Varying a Nanobody Against Bacterial Thioredoxin

How does a protein grip a surface made largely of loops and nonpolar side chains? This site on bacterial thioredoxin, a small redox protein, offers a tryptophan, several prolines and a run of aliphatic residues, with a few charges on the adjoining helices. A binder has to match that shape and make up for the water it strips from any polar group it covers. All structures and binding outcomes here are computational estimates, and none has been measured.

Target sequence: MSSTPKGGTEEFIVHVTDASFDGVVTSDRPVLIDFWAPWCGPCRVIAPVLDELARELGDQVTIGKVNVDEHPGLAGRFGVQAIPQLIFFKDGTEKDRIVGAAPKREIVKRLDALRD

Starting nanobody: QVQLVESGGGLVQPGGSLRLSCAASGFTFSDYIMTWVRQAPGKGPEWIATIYTDNSTNYDDSTKGRFTISRDNAKNTLYLQMTSLKPEDTALYYCAKIEGERDFVYTGPNMYRGPGTQVTVSS

Predicted structure:
């Protein structure tokens, strides 16, 4: 990790690959994984919301993104056939998911439920 | 059975206009979010626009201002009015029924999208 200031929201977003996935979601803090693609308009709609949450919540959560074009195996593993799809993990286990471009309030609600 | 049938495609010159229709049956049309998506050969799907049950709309930036999504709930029909067409708009255009209240794009074919109508923009 470079010495780039923590104020950059892109430094808080984890770009998840087939190799890194299991390590990322195995955490005692909530992990949110956004399954997305560059051609997906609704995915682009929620991207600023996720950037904002990553900045606001800092190291209280992990927010990662899986590009389904680059990692179709991960999409298949979780049955992702519609995007964006937001899957919430804790301790390596899926706890919840949202299909579609959800408002910030609903994403926060799901993350908060996992911090208890 | 959900059925979606697109029409109105064809060959058009650059700068031209087309109006696509998507005739829906087998579900209560007015209850569902509807989308237009296009796909050129060898490329992934490209979302164009979504219309919600309250008639609010959202558009991809590449076609915003040139394409207009609309619906007629009395006729169970979704429309895409296309103007100022460019060669890069050449694609198979299809409509899709979105389950739930949140916008999304299907990553592949399924029973909730139509077979599409071809639009070809060429001199």
């Amino acid at each position: 990790m470079s010495s780039t200031p923590k104020g950059g929201t892109e430094e808080f977003i984890v770009h998840v690959t087939d190799a890194s996935f299991d390590g990322v979601v195995t955490s005692d803090r909530p992990v949110l994984i956004d399954f997305w693609a560059p051609w997906c308009g609704p995915c682009r709609v929620i991207a600023p919301v996720l950037d904002e949450l990553a900045r606001e919540l800092g190291d209280q959560v992990t927010i990662g993104k899986v590009n389904v074009d680059e990692h179709p195996g991960l999409a298949g593993r979780f049955g992702v056939q519609a995007i964006p799809q937001l899957i919430f993990f804790k301790d390596g286990t899926e706890k919840d998911r949202i299909v579609g471009a959800a408002p910030k309030r609903e994403i926060v609600k799901r993350l908060d439920a996992l911090r208890d | 059975q959900v059925q979606l049938v697109e029409s109105g495609g064809g060959l058009v010159q650059p700068g031209g206009s087309l109006r696509l229709s998507c005739a829906a049956s087998g579900f209560t049309f007015s209850d569902y979010i509807m989308t237009w998506v296009r796909q050129a050969p060898g490329k992934g799907p490209e979302w164009i626009a979504t219309i919600y049950t309250d008639n609010s709309t959202n558009y991809d930036d590449s076609t915003k201002g040139r394409f207009t999504i609309s619906r007629d709930n009395a006729k169970n029909t979704l429309y895409l009015q296309m103007t100022s067409l460019k060669p890069e708009d050449t694609a198979l255009y299809y409509c899709a029924k979105i389950e739930g209240e949140r916008d999304f794009v299907y990553t592949g074919p399924n029973m909730y999208r139509g077979p599409g109508t071809q639009v070809t923009v060429s001199s």

Residues are numbered sequentially along each chain, not by an antibody convention. Each trial makes a substitution in the template, meaning the best design so far, and is compared with it.

Trial 1. F104I, in the binder's CDR3 loop, is strongly disfavored by the calculation. Phe104 lies against target Ala82, Val99 and Gly100, whereas the isoleucine variant cannot be placed reliably on the target. Both side chains are hydrophobic, so the flat shape or longer reach of the ring probably matters.

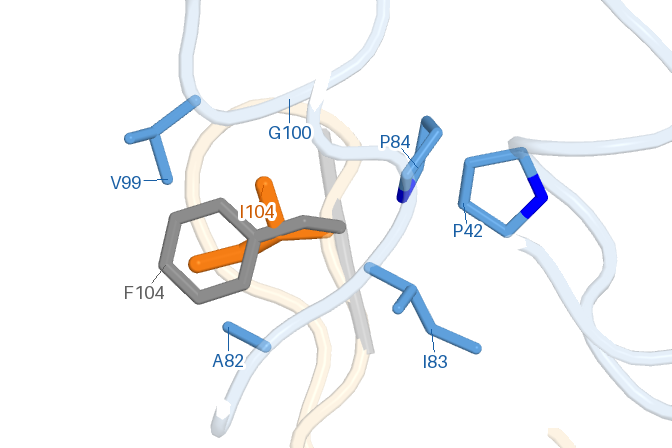
F104I, with the old side chain in gray, the new one in orange, and target residues including Ala82, Val99 and Gly100 in blue. The close-ups each come from a single predicted structure, whose polar contacts are dashed; the text goes by what most predictions agree on, which may be fewer bonds.

Trial 2. I33D, in CDR1, is predicted to bind much more tightly. Neither residue keeps a steady contact with the target, but the binder shifts. Its framework residue Trp47 moves from target Gly41 and Pro42 to Pro38 and Trp39, its Tyr52 meets target Gly41, and its Pro45 leaves target Trp39. The benefit appears indirect, and the contacts do not show how aspartate brings it about. I33D is carried forward in the template.

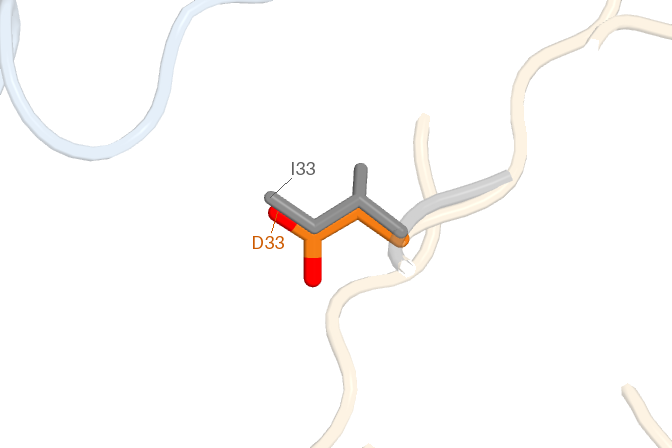
I33D, with the old binder laid onto the new pose and no target residue near enough to draw.

Trial 3. T50L, in CDR2, is predicted to be very harmful. Thr50 only grazes target Trp39, and leucine rests more fully against it. However, binder Tyr52 loses its packing on target Arg44, and binder Asn58 and Thr107 lose hydrogen bonds to the backbone of target Pro38 and Gln81, respectively. The local gain seems to cost more than it returns.

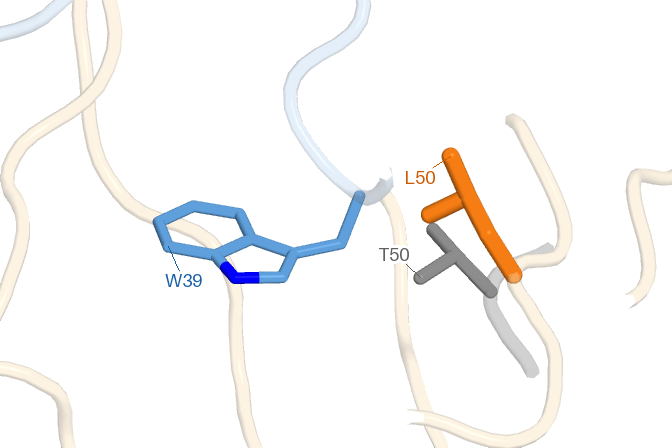
T50L beside target Trp39.

Trial 4. The calculation strongly disfavors F104G. In this template Phe104 sits against target Ala82, and without its side chain no dependable binding arrangement emerges. Glycine removes nonpolar surface and loosens the backbone, though the isoleucine result suggests that losing the ring is damaging enough.

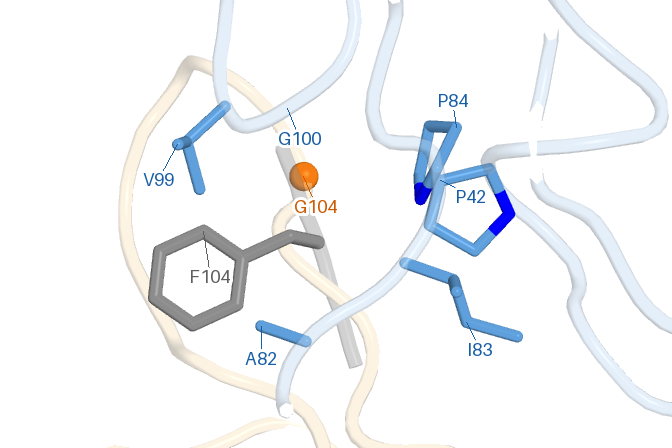
F104G among target residues including Ala82, Ile83 and Val99.

Trial 5. With Y52E, in CDR2, the nanobody is predicted to bind more weakly. Tyr52 lies against target Gly41 and Arg44 and hydrogen bonds to both Arg44 and the backbone of Trp39. Glutamate replaces all this with a salt bridge to Arg44, while binder Asn58 and Thr107 again lose hydrogen bonds to the target backbone. Charges are costly to pull from water, which may be why the ion pair does not make up for the tyrosine.

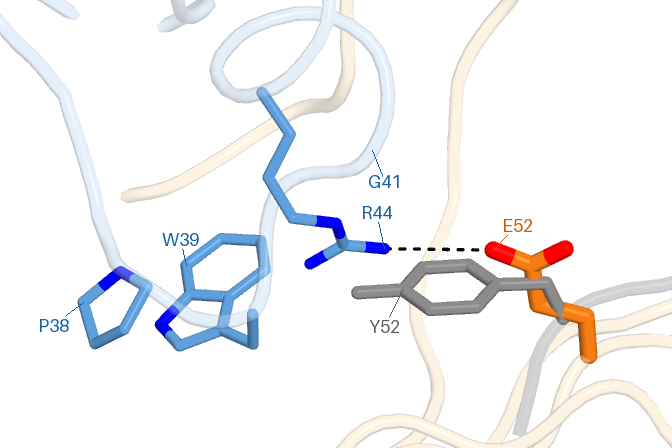
Y52E with target Pro38, Trp39, Gly41 and Arg44.

Trial 6. D103T, in CDR3, is predicted to do substantial harm. Asp103 makes a backbone-to-backbone hydrogen bond with target Ala101, and the threonine variant has no well-defined placement. Threonine could in principle make the same bond, but it branches at the beta carbon, which may crowd the loop or change its preferred shape.

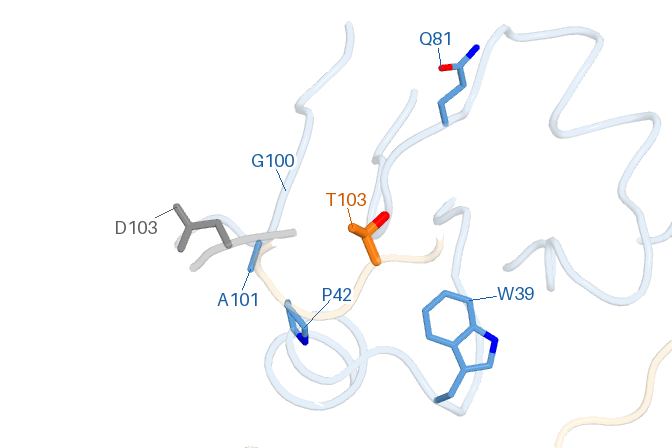
D103T laid onto the earlier design's pose, near target Pro42, Gly100 and Ala101.

Trial 7. I98W, in the binder's CDR3, is disfavored by the calculation. Both side chains contact target Trp39. Around them, binder Thr35 gains contact with Trp39 as binder Met111 loses it, and the hydrogen bond to the backbone of target Pro38 passes from binder Asn58 to Tyr52. Binder Asp54 also gains a salt bridge with target Arg44. The larger ring seems to rearrange the interface without improving its fit.

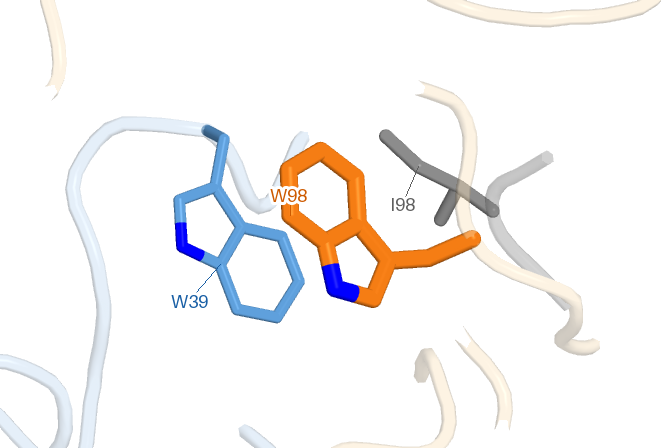
The binder's I98W substitution next to target Trp39.

Trial 8. Much weaker binding is predicted for N58Y, in CDR2. Asn58 touches target Arg44 and hydrogen bonds to the backbone of target Pro38. Tyrosine keeps the Arg44 contact but loses the bond. In this pose, a short amide probably reaches a backbone group that the longer tyrosine cannot line up with.

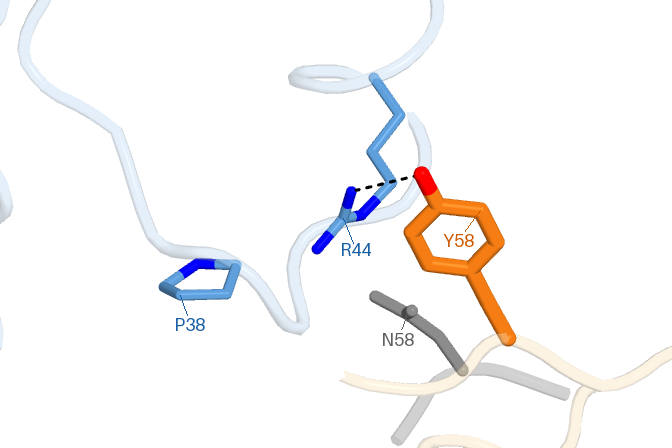
N58Y with target Pro38 and Arg44.

Trial 9. D103I is heavily disfavored in the calculation. The template's backbone bond from Asp103 to target Ala101 gives way to a complex too uncertain to interpret. Isoleucine is nonpolar and threonine polar, yet they fare alike, which points to their shared bulk near the backbone.

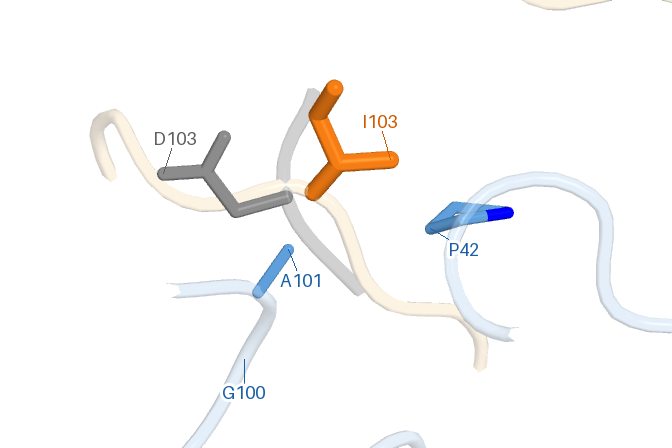
D103I near target Pro42, Gly100 and Ala101.

Trial 10. Y106P, in CDR3, is predicted to be very harmful. Tyr106 only brushes target Trp39, Gln81 and Ala82, yet the variant finds no reliable position on the target. Proline restricts the backbone and lacks an amide hydrogen, so it may distort the stretch where binder Val105 and Thr107 bond to the backbone of target Ile83 and Gln81.

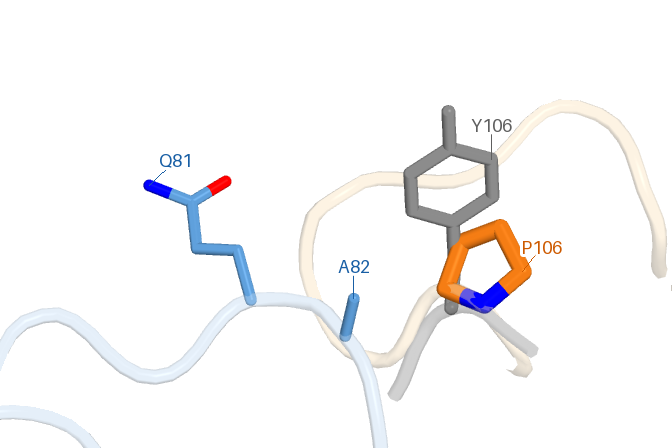
Y106P beside target Gln81 and Ala82.

Trial 11. The D103H variant is predicted to bind far more weakly. Histidine keeps the backbone bond to target Ala101 and adds contact with target Pro42, but the binder moves. Its Tyr52 loses packing on target Gly41 and Arg44, and its Trp47 trades target Pro38 for Arg44. Binder Pro45 reaches target Trp39, and binder Asp60 forms a salt bridge with Arg44. Accommodating the ring may force a poorer overall fit despite these gains.

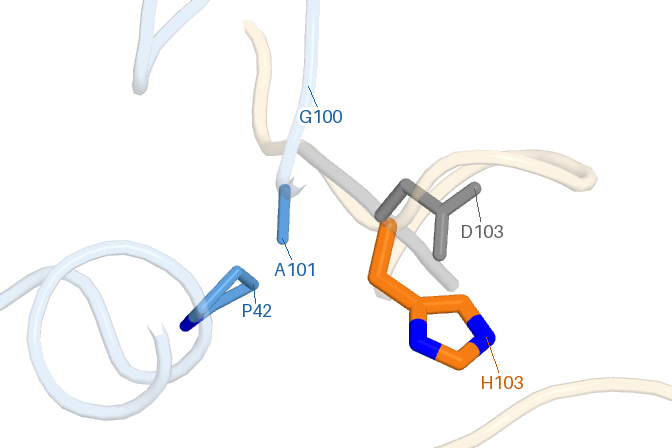
D103H with target Pro42, Gly100 and Ala101.

Trial 12. P109S, in CDR3, is favored by the calculation. Neither residue has a lasting contact with the target. Elsewhere, binder Pro45 gains packing and a backbone hydrogen bond with target Trp39, and binder Trp47 exchanges its packing on target Pro38 for a backbone bond. Binder Tyr52 no longer rests on target Gly41 and Arg44. Releasing the proline's constraint may let the framework settle differently. P109S joins I33D in the template.

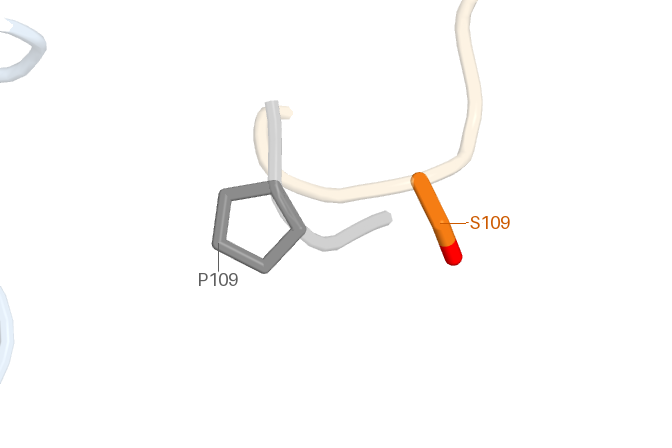
P109S, with no target residue close enough to draw.

Trial 13. T50L, repeated on the new template, is predicted to weaken binding greatly. This time neither threonine nor leucine steadily touches the target. Still, binder Pro45 loses its packing and backbone bond with target Trp39, and binder Trp47 loses target Val45. In both templates, leucine seems to disturb the way other binder residues meet the site.

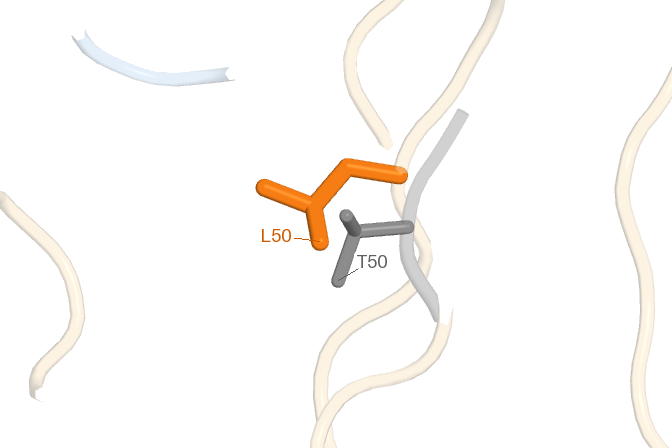
T50L, with no target residue within drawing range.

Trial 14. F104G on this template is strongly disfavored by the calculation. The ring that lay against target Ala82 is gone, and once more the complex cannot be modelled with confidence. The need for Phe104 apparently survives the changes that came with Ser109.

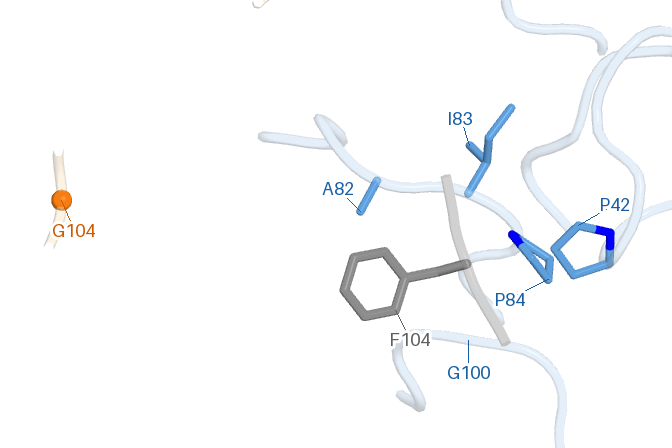
F104G laid onto the earlier design's pose, near target Ala82, Ile83 and Pro84.

Trial 15. D103G is predicted to be helpful. Glycine keeps the backbone bond to target Ala101, while binder Arg102 gains contact with target Ile98 and Gly100, and the binder's own Ile98 meets target Pro42. The backbone bonds from binder Pro45 and Trp47 are lost, as is Trp47's contact with target Cys40. Having no side chain may let the loop sit closer or bend more easily, consistent with the threonine, isoleucine and histidine results. The template now includes D103G.

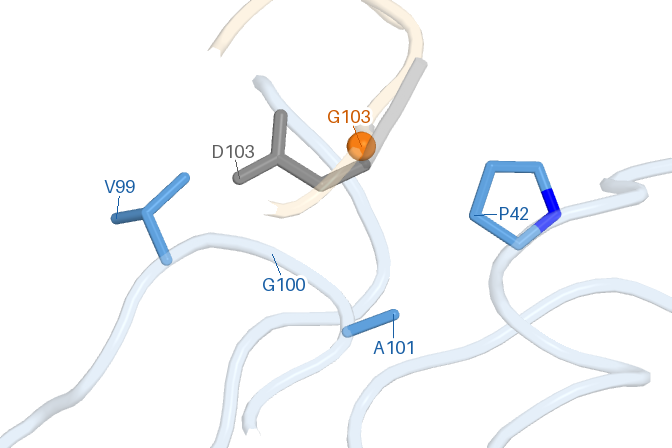
D103G with target Pro42, Val99, Gly100 and Ala101.

Trial 16. The calculation strongly disfavors G103Y. The backbone bond to target Ala101 persists, but binder Arg102 comes away from target Ile98 and Ala102, and binder Pro45 from target Trp39. As with histidine, a ring here appears to preserve the local bond at the expense of the surrounding fit.

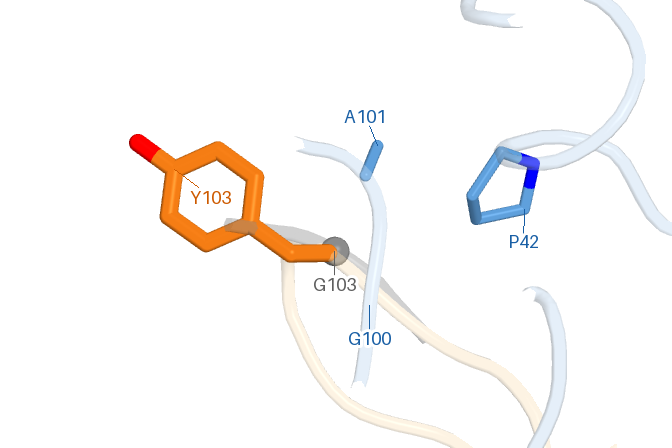
G103Y near target Pro42, Gly100 and Ala101.

Trial 17. N110Y, in CDR3, is predicted to be harmful. Asn110 makes only glancing contact with target Gln81, whereas tyrosine lies against target Trp39. An added aromatic contact would ordinarily look attractive, so the contacts do not explain this result.

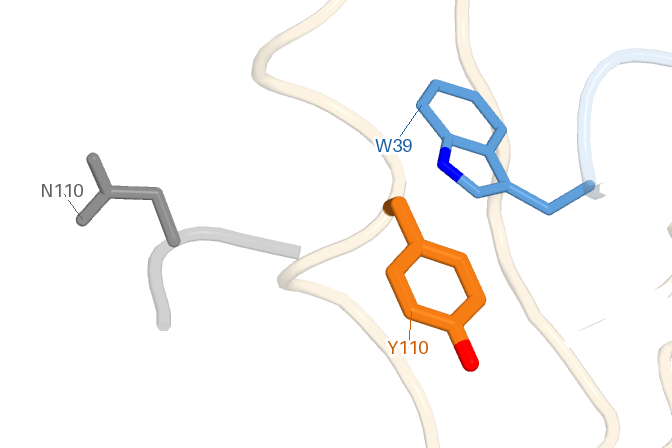
N110Y beside target Trp39, with the old binder laid onto the new pose.

Trial 18. For T107N, in CDR3, the prediction is much weaker binding. Thr107 hydrogen bonds to the backbone of target Gln81 through both its own backbone and its hydroxyl, and it nestles against Gln81 and Ile83. The asparagine variant yields no trustworthy arrangement. Although also polar, asparagine probably cannot reproduce threonine's compact pairing of hydroxyl and methyl groups.

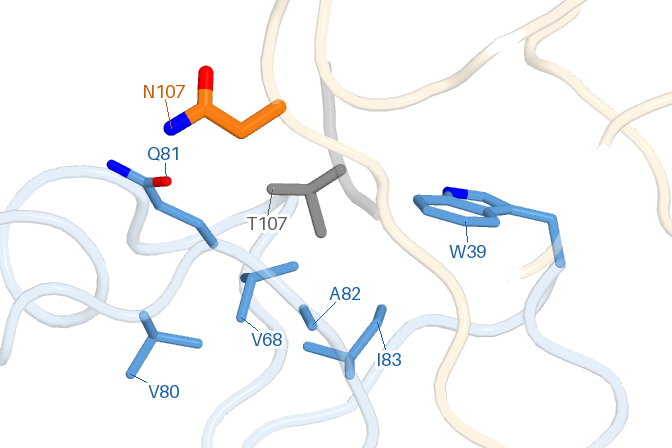
T107N among target residues including Val80, Gln81 and Ile83.

Trial 19. N110L is disfavored by the calculation. Like tyrosine, leucine replaces a light touch on target Gln81 with packing on target Trp39. Binder Ile98 moves from target Pro42 to Trp39, binder Val105 picks up Pro42, and binder Arg102 loses target Ile98 and Gly100. Together, the substitutions at 110 suggest that reaching Trp39 from this position does not suit the loop.

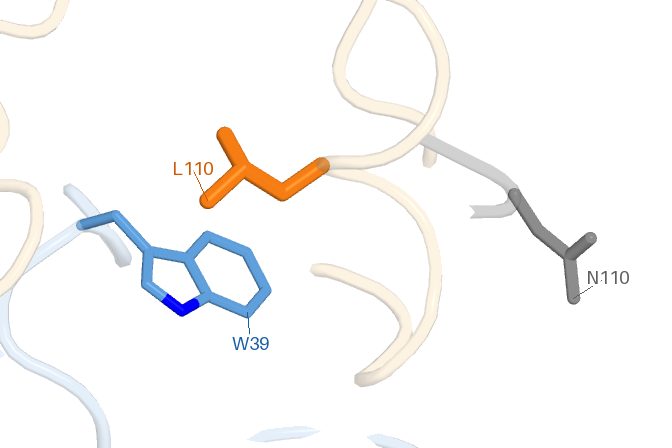
N110L beside target Trp39, with the old binder laid onto the new pose.

The best design overall is the template from trial 15, carrying I33D, P109S and D103G. It is predicted to bind much more tightly than the starting nanobody, and its interface is modelled with confidence.

Final sequence: QVQLVESGGGLVQPGGSLRLSCAASGFTFSDYDMTWVRQAPGKGPEWIATIYTDNSTNYDDSTKGRFTISRDNAKNTLYLQMTSLKPEDTALYYCAKIEGERGFVYTGSNMYRGPGTQVTVSS

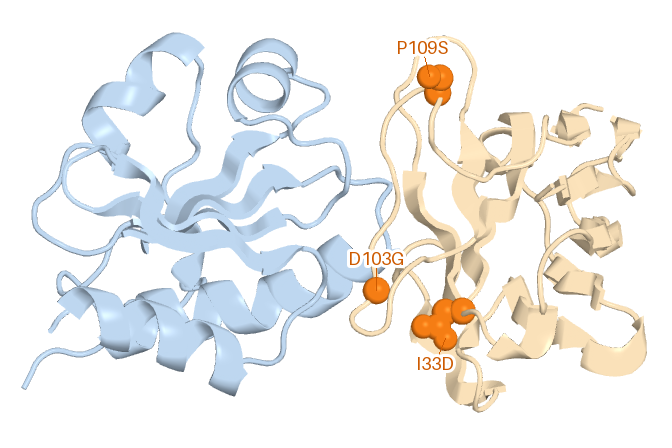
The whole final complex, with the target in pale blue, the binder in pale orange, and side chains that differ from the start as orange spheres.

The predictions favor a binder whose CDR3 pairs with the target's exposed backbone: binder Gly103 with target Ala101, Val105 with Ile83, and Thr107 with Gln81. Nonpolar contacts surround these bonds. Binder Phe104 covers target Ala82 and Val99, and binder Val105 meets target Trp39, Cys40 and Ile83. The binder's Pro45, Trp47 and Met111 also gather around Trp39. Salt bridges join binder Asp60 to target Arg44 and binder Arg102 to target Glu106, although Arg102 also lies near the like charge of target Arg110. No trial substitutes those charged binder residues, so their value is untested.

Among the side chains tried, the calculation prefers glycine at binder position 103, the phenylalanine ring at 104 and threonine at 107. It also favors Asp33 and Ser109, which seem to act indirectly, and the small Thr50. Tyr52 and Asn58 are preferred in the earlier pose where they are tested. The predictions argue against branched or bulky residues at 103, proline at 106, and larger hydrophobic residues at 50, 98 or 110. On this target, they favor preserving the fit of the CDR3 backbone over pressing more bulk against Trp39.